The starting design is a 125-residue nanobody that sits against helices and adjoining loops of its target, a HEAT repeat domain-containing protein from Bacillota. All structures and binding effects here come from computation, not measurement.

Target sequence: MNDQKEIEKIKKLTEKKKTAPIIKMMGKADSDVLVVALDALGKIGDEDSFNMITHYLEHEDAKVRVAACKAALVIDTEYMKTRVRHQLMVETDPEAKKQMQEAMNSSKETRV

Starting nanobody: QVQLQESGGGLVQAGGSLRLSCTTSGFTSKHFIMSWFRQAPGEEREFVGAILWSDGYAYYADSVKGRFTISRDNAKNTFYLQMNSLKTEDTAVYYCAAAAAWKQKGNGPSGMEYWGQGTQVTVSS

Co-folded model of the target and the binder:
């Protein structure tokens, strides 16, 4: 698969806030494309994006879990913040845990 | 229009258990967050816990973590607060509340869109 073409398509869909096509692409995407798609869903921030991000918080690939947490923090609802705190506490991959902590810290500084 | 009604309050001895119910009507969105709050005399309403209606994920205030459990029954349009290992400081009026989960910011009472009438829980020593 040519990830670059899928990534460019997701970026165009994000500009138009087309959540449904992005979600459809995620069903067959590899982890690199999933990271870009989750970032896009966080930026769109509609109800379907919220629901899909919650699904990916417990993904088998640590890189995808980090992307889901970052997207959840962009949506910035109390539910999402609580889920990210829980994910940070249970995360077993040391690099993912570090990245999640860094994302959580940056979110707090921005809100101040 | 969403309407919420609590039931199940009463008098219970310390160390005991009680289950509160919140029956909903007009609840059409799968993506509401359903919350329990409580208010002791002379105090502000405090957050107890919440559950996302769509997937059943629940979270709690530190003061009740491990003792209280929130659950739902979609068929009955009802969510519950199971309270175990009750303490006298749990004495309060308990309220159920709701807000759209994908828009809800903060756990404070001002973030809730809909409220029940409240049910009294009294824990005796």
């Amino acid at each position: 698969m040519n990830d670059q073409k899928e990534i460019e398509k997701i970026k165009k869909l994000t500009e138009k806030k087309k959540t449904a096509p992005i979600i459809k692409m995620m069903g067959k995407a590899d982890s690199d494309v999933l990271v870009v798609a989750l970032d896009a869903l966080g930026k769109i921030g509609d109800e379907d994006s919220f629901n899909m991000i919650t699904h990916y918080l417990e993904h088998e690939d640590a890189k995808v879990r980090v992307a889901a947490c970052k997207a959840a923090l962009v949506i910035d609802t109390e539910y999402m913040k609580t889920r990210v705190r829980h994910q940070l506490m249970v995360e077993t991959d040391p690099e993912a845990k570090k990245q999640m902590q860094e994302a959580m810290n940056s979110s707090k500084e921005t809100r101040v | 229009q969403v309407q919420l009604q609590e039931s199940g309050g009463g008098l219970v001895q310390a160390g005991g258990s009680l289950r509160l119910s919140c029956t909903t009507s007009g609840f059409t969105s799968k993506h509401f967050i359903m919350s329990w709050f409580r208010q002791a005399p002379g105090e502000e309403r405090e957050f107890v816990g919440a559950i996302l209606w769509s997937d059943g994920y629940a979270y709690y205030a530190d003061s009740v973590k491990g003792r209280f459990t929130i659950s739902r029954d979609n068929a009955k349009n009802t969510f519950y607060l199971q309270m175990n290992s009750l303490k006298t400081e749990d004495t309060a009026v308990y309220y159920c509340a709701a807000a759209a989960a994908w828009k809800q910011k903060g756990n404070g009472p001002s973030g809730m869109e809909y409220w029940g009438q409240g049910t009294q829980v009294t824990v005796s020593s």

Residues are numbered sequentially along each chain, not by an antibody scheme. In the binder's CDR1 loop, H31 meets target N51 and I33 rests on target Y79. CDR2 brings L52, D55, Y57 and Y59 to the target helix bearing Y79, T82 and R83. In CDR3, A101 and W102 lie against target F50, while Q104 and N107 hydrogen-bond to target E78. Each trial makes one replacement in the incumbent, the best design so far, and is judged against it.

Trial 1 is Y59N, at a CDR2 tyrosine that leans on target T82. The replacement is computed to be roughly neutral, so the starting design stays. The asparagine hydrogen-bonds to T82, while binder K105 and G106 pick up contacts with target T77 and E78. These gains may offset the missing ring.

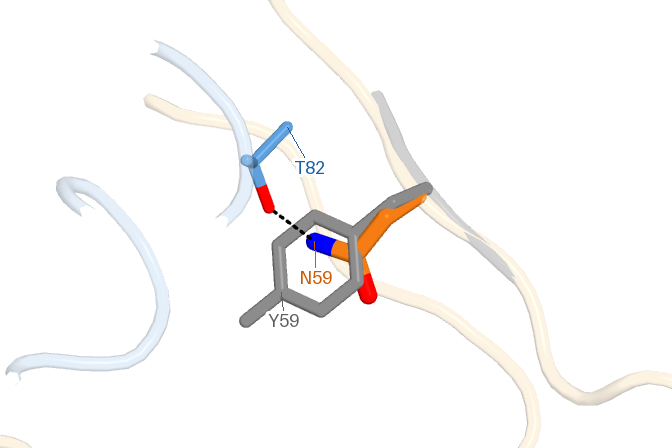
Y59N beside target T82, with the old binder laid onto the new pose, the old side chain gray, the new one orange and the target blue. In every panel, a dashed line is a polar contact in that particular model; the text goes by what most predictions agree on, which may be fewer bonds.

Trial 2, Y59H, exchanges the same tyrosine over target T82 for a smaller ring. Predicted binding hardly moves, and tyrosine is retained. Histidine both touches T82 and hydrogen-bonds to it, and the same CDR3 contacts appear. The threonine seems equally suited to a polar partner or an aromatic one.

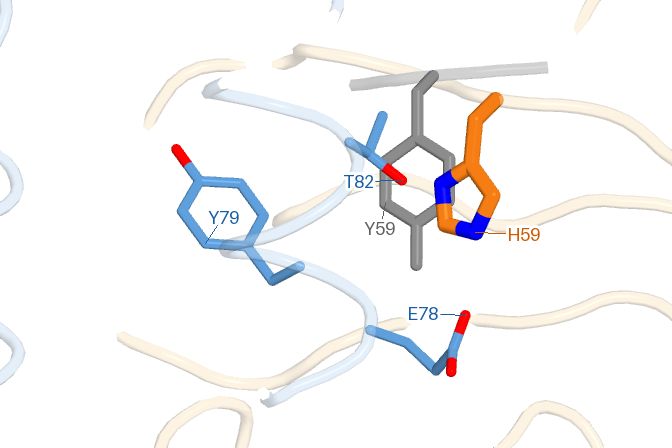
Y59H with target E78, Y79 and T82.

In trial 3, W102K replaces the CDR3 tryptophan lying across target D46, E47 and F50. No clear effect on binding is predicted, and the incumbent stands. Lysine only grazes this patch, while binder K105 gains a hydrogen bond to the backbone of target D76. A positive charge near acidic residues may make up for the lost packing.

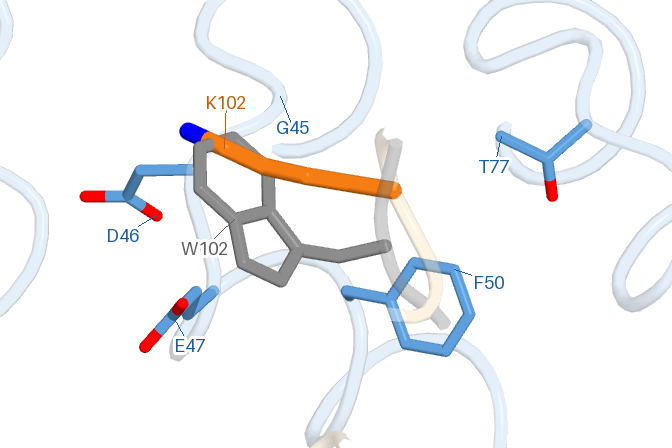
W102K among target G45, D46, E47, F50 and T77.

Trial 4, Y57F, removes the hydroxyl from a CDR2 ring that contacts target Y79, T82 and R83. This is predicted to improve binding, and F57 joins the incumbent. The ring keeps Y79 and R83 and now meets H86 in place of T82. Without a hydroxyl that needs water or a bonding partner, it can probably settle more comfortably along the helix.

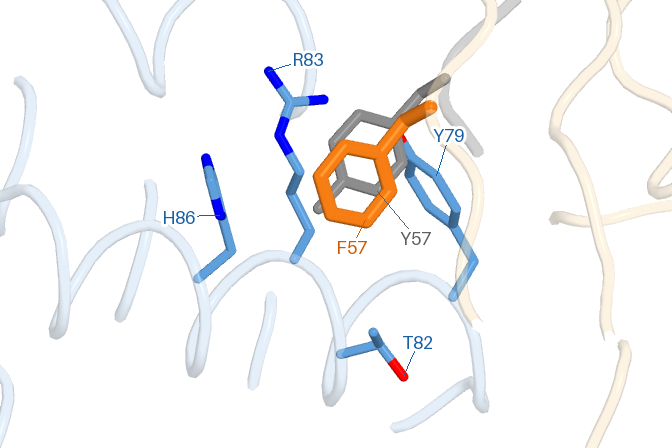
Y57F against target Y79, T82, R83 and H86.

Trial 5 is D55G, at the CDR2 aspartate that hydrogen-bonds to target Y79 and forms a salt bridge with R83. The change is computed to be unfavorable and is dropped. Glycine makes no lasting contact, and binder F57 comes away from Y79. CDR3 gains some contacts around target T77 and E78, but these apparently cannot replace the aspartate's polar bonds.

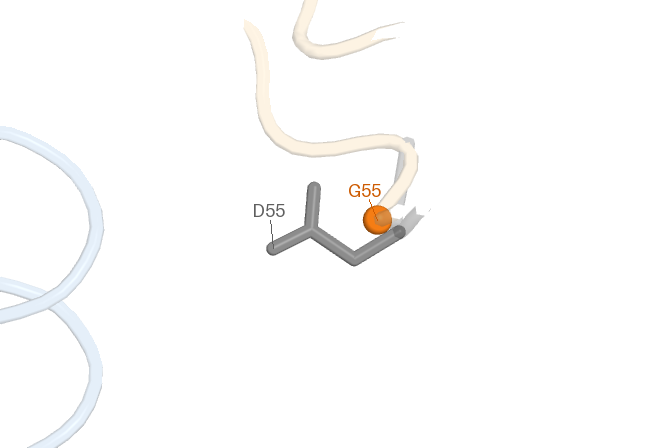
D55G, with the old binder laid onto the new pose and no target residue near enough to draw.

Trial 6, L52I, swaps a CDR2 leucine resting on target Y79 for its isomer. It is predicted to impair binding, so leucine stays. Isoleucine still reaches Y79, but binder F57 loses that contact, and hydrogen bonds from binder H31 to target E47 and from binder K105 to target I75 disappear. Branching closer to the backbone may nudge the surrounding fit.

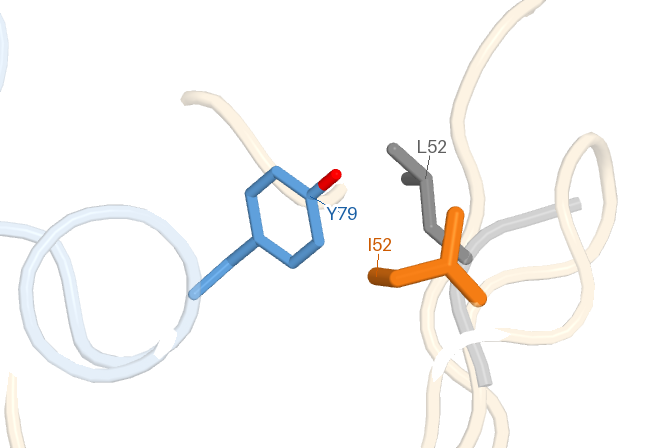
L52I next to target Y79.

With Y59W, trial 7 enlarges the binder ring that sits on target T82. Computed binding is essentially unchanged, and the replacement is not kept. Tryptophan spreads over target E78, Y79 and T82, so covering more surface here does not by itself bring a predicted gain.

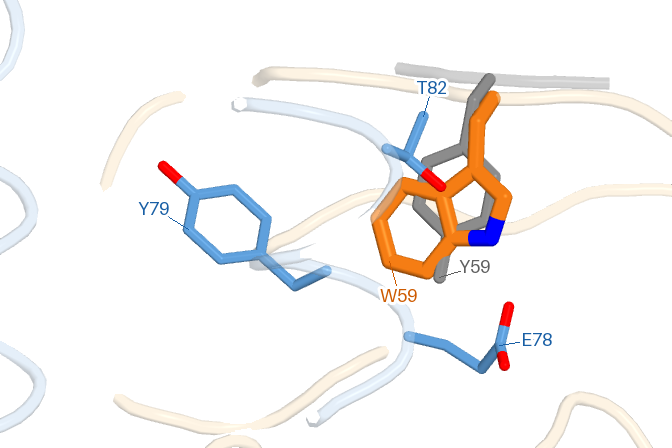
Y59W alongside target E78, Y79 and T82.

Trial 8, A101V, adds two methyl groups to the CDR3 alanine touching target F50. The result is computed to be strongly unfavorable, and alanine remains. The variant cannot be placed reliably on the target, so there are no new contacts to interpret. One plausible reading is that the space against F50 fits alanine and little more.

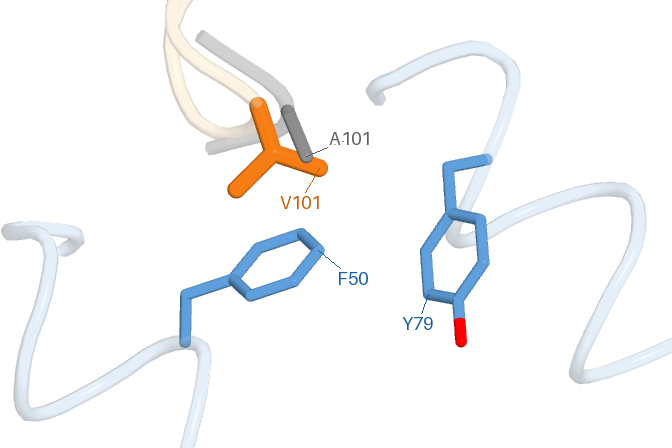
A101V with target F50 and Y79.

Trial 9 is H31L in CDR1, where the incumbent's histidine hydrogen-bonds to target E47 and N51 and lies against the latter. Binding is predicted to improve, and L31 is carried forward with F57. Leucine gives up the hydrogen bonds and nestles against E47, F50 and N51. Surface hydrogen bonds compete with water, so nonpolar contact may be worth more at this spot.

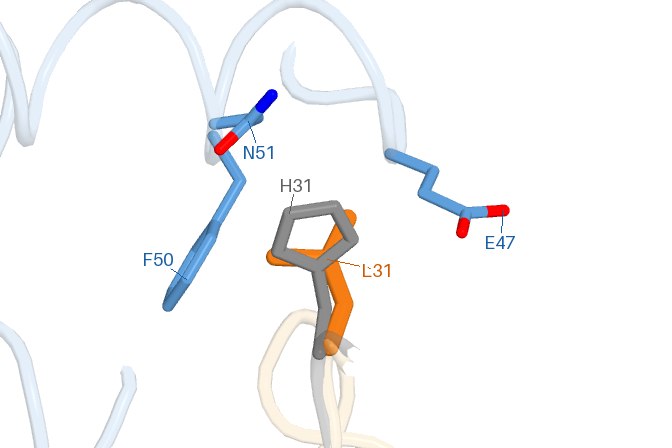
H31L beside target E47, F50 and N51.

In trial 10, Y59R replaces a tyrosine that now touches both target Y79 and T82. The computed effect is negligible, leaving the incumbent in place. Arginine lies along target E78 and T82, while binder N107 loses its hydrogen bond to E78. Despite the opposite charges, no salt bridge appears, and the gains and losses seem to cancel.

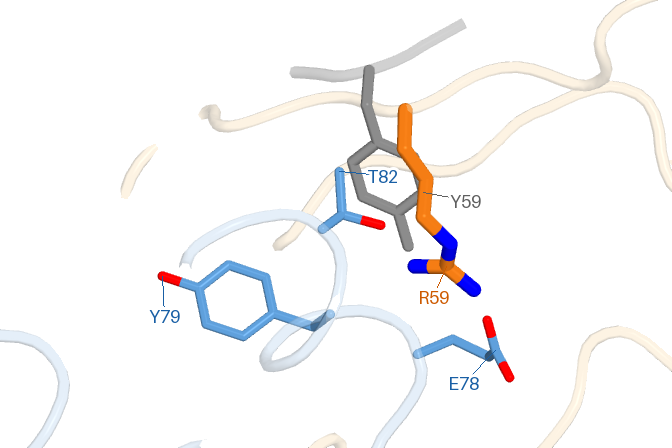
Y59R near target E78, Y79 and T82.

Trial 11, D55I, puts a branched hydrocarbon where aspartate touches and hydrogen-bonds to target Y79. It is predicted to impair binding severely and is discarded. Isoleucine contacts target R83 and H86 instead, binder F57 loses Y79 and R83, and binder L31 leaves E47. Removing the polar bond while adding bulk probably shifts how the nanobody sits.

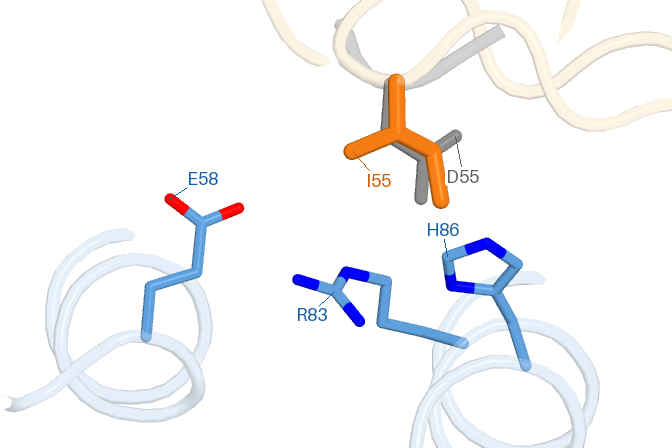
D55I with target E58, R83 and H86, the old binder laid onto the new pose.

Trial 12 is D55L, at the same aspartate bonded to target Y79. This replacement is computed to be unfavorable, and D55 stays. Leucine only skims target Y79 and R83, and binder F57 again parts from Y79. Since glycine, isoleucine and leucine all fall short, the likely common cause is the missing carboxylate rather than size.

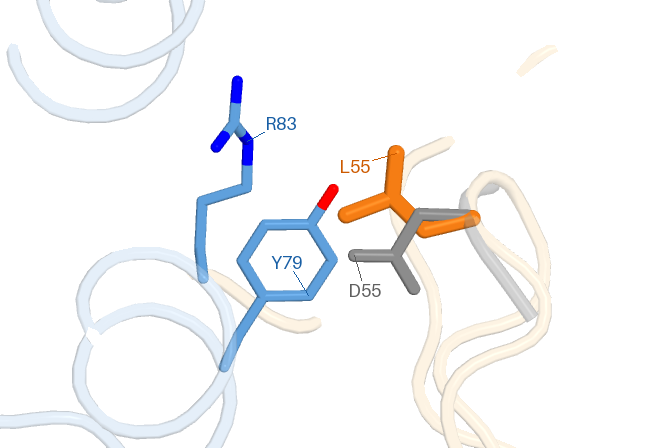
D55L with target Y79 and R83, the old binder laid onto the new pose.

Trial 13, S29E, changes a CDR1 serine that hydrogen-bonds to target E47 in the incumbent. The prediction is impaired binding, so serine is kept. Glutamate brings its negative charge close to that of E47, probably turning an attraction into a repulsion.

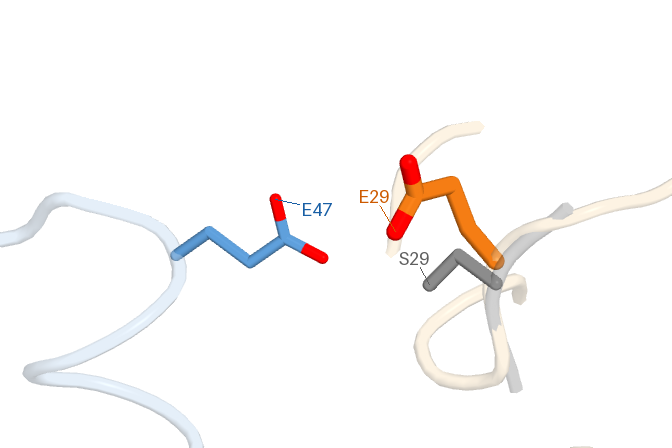
S29E facing target E47.

Trial 14 makes G111S, at a CDR3 glycine with no persistent target contact. The replacement is computed to be favorable, and the incumbent now carries S111, L31 and F57. Serine does not engage the target either, so the contacts do not explain the result. It may steady the loop by limiting backbone freedom, though that is conjecture.

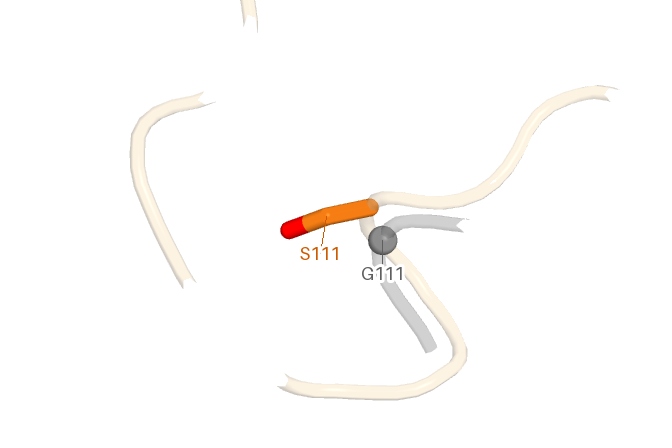
G111S, with no target residue close enough to show.

In trial 15, N107K replaces the CDR3 asparagine that rests on target E78 and hydrogen-bonds to it. Binding is predicted to stay about level, and N107 remains. Lysine touches E78 without that bond, and binder K105 loses its bond to the backbone of target I75. General charge attraction may compensate.

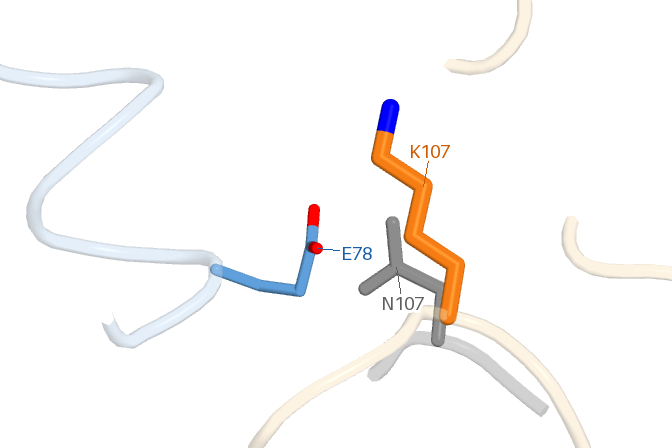
N107K next to target E78.

Trial 16, Y59E, puts an acid in place of the ring lying on target Y79 and T82. It is computed to be unfavorable and is not adopted. Glutamate touches and hydrogen-bonds to T82, but it also sits near target E78, which loses its bond to binder N107. Neutral and positive replacements were tolerated here, which points to charge repulsion.

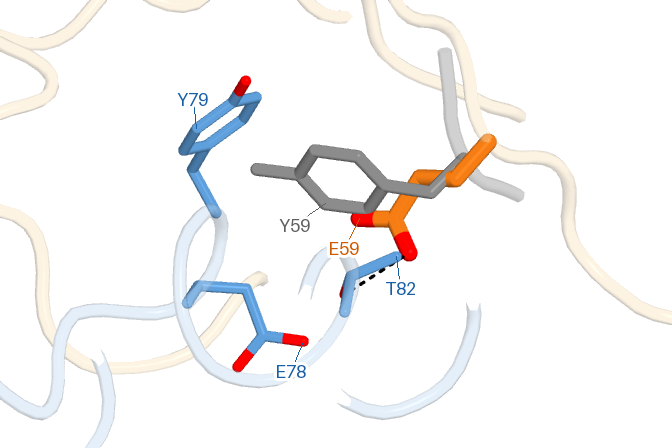
Y59E with target E78, Y79 and T82.

Trial 17 is G106N, at a CDR3 glycine that just brushes target E78. It makes little difference to predicted binding, and the incumbent holds. Asparagine's contact with E78 is equally faint, and binder Y59 slips off target Y79. The added side chain seems to find room but no useful partner.

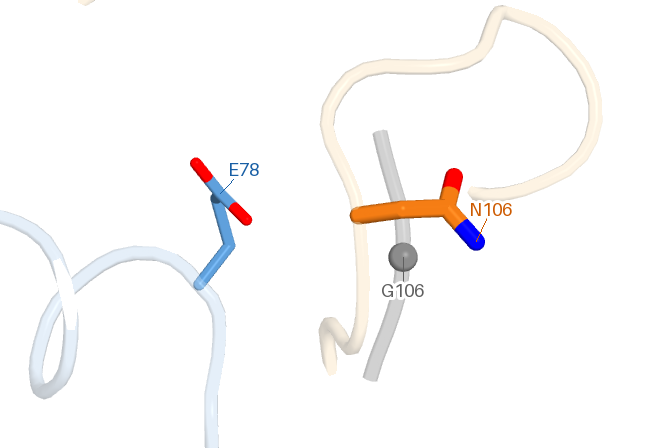
G106N near target E78.

Trial 18, F57G, removes the CDR2 ring spanning target Y79, R83 and H86. This is predicted to impair binding greatly, so F57 is retained. Glycine has no stable contact, and nearby binder Y59 loses both Y79 and T82. The ring probably supplies packing of its own and also helps hold the loop against the helix.

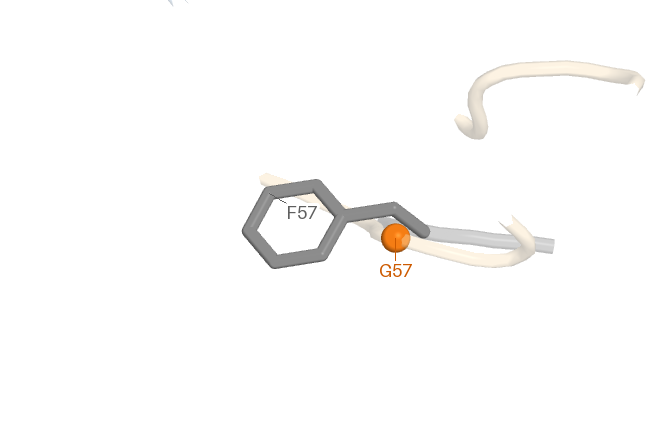
F57G, with the old binder laid onto the new pose and no target residue in drawing range.

The best design overall combines H31L, Y57F and G111S. It is predicted to bind far better than the start, and its interface is modelled with confidence.

Final sequence: QVQLQESGGGLVQAGGSLRLSCTTSGFTSKLFIMSWFRQAPGEEREFVGAILWSDGFAYYADSVKGRFTISRDNAKNTFYLQMNSLKTEDTAVYYCAAAAAWKQKGNGPSSMEYWGQGTQVTVSS

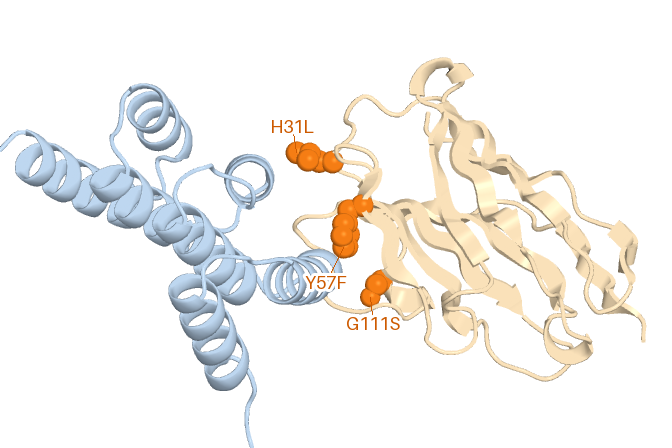
The whole final complex, with the target pale blue, the binder pale orange and the side chains that differ from the start as orange spheres.

What the predictions favor on this target is, first, a close fit around Y79 and its helix. Binder I33, L52, D55, F57 and Y59 all meet that tyrosine in the final model. Position 57 does best with phenylalanine, ahead of tyrosine and far ahead of glycine. Position 55 favors aspartate, which can hydrogen-bond to Y79 and pair with target R83, and position 52 prefers leucine to isoleucine.

At the patch formed by target E47, F50 and N51, the predictions favor a nonpolar leucine at binder position 31, a small alanine at 101 and serine over glutamate at 29. Position 102 accepts either tryptophan or lysine. CDR3 also holds target E78 through N107 and the backbone of Q104, though lysine serves about as well at 107. Away from the contacts, serine is preferred to glycine at 111.

Binder position 59 is permissive, accepting asparagine, histidine, tryptophan or arginine with no clear predicted gain. The changes to avoid are acidic side chains facing target E47 or E78, extra bulk at binder position 101, and loss of either the carboxylate at 55 or the ring at 57.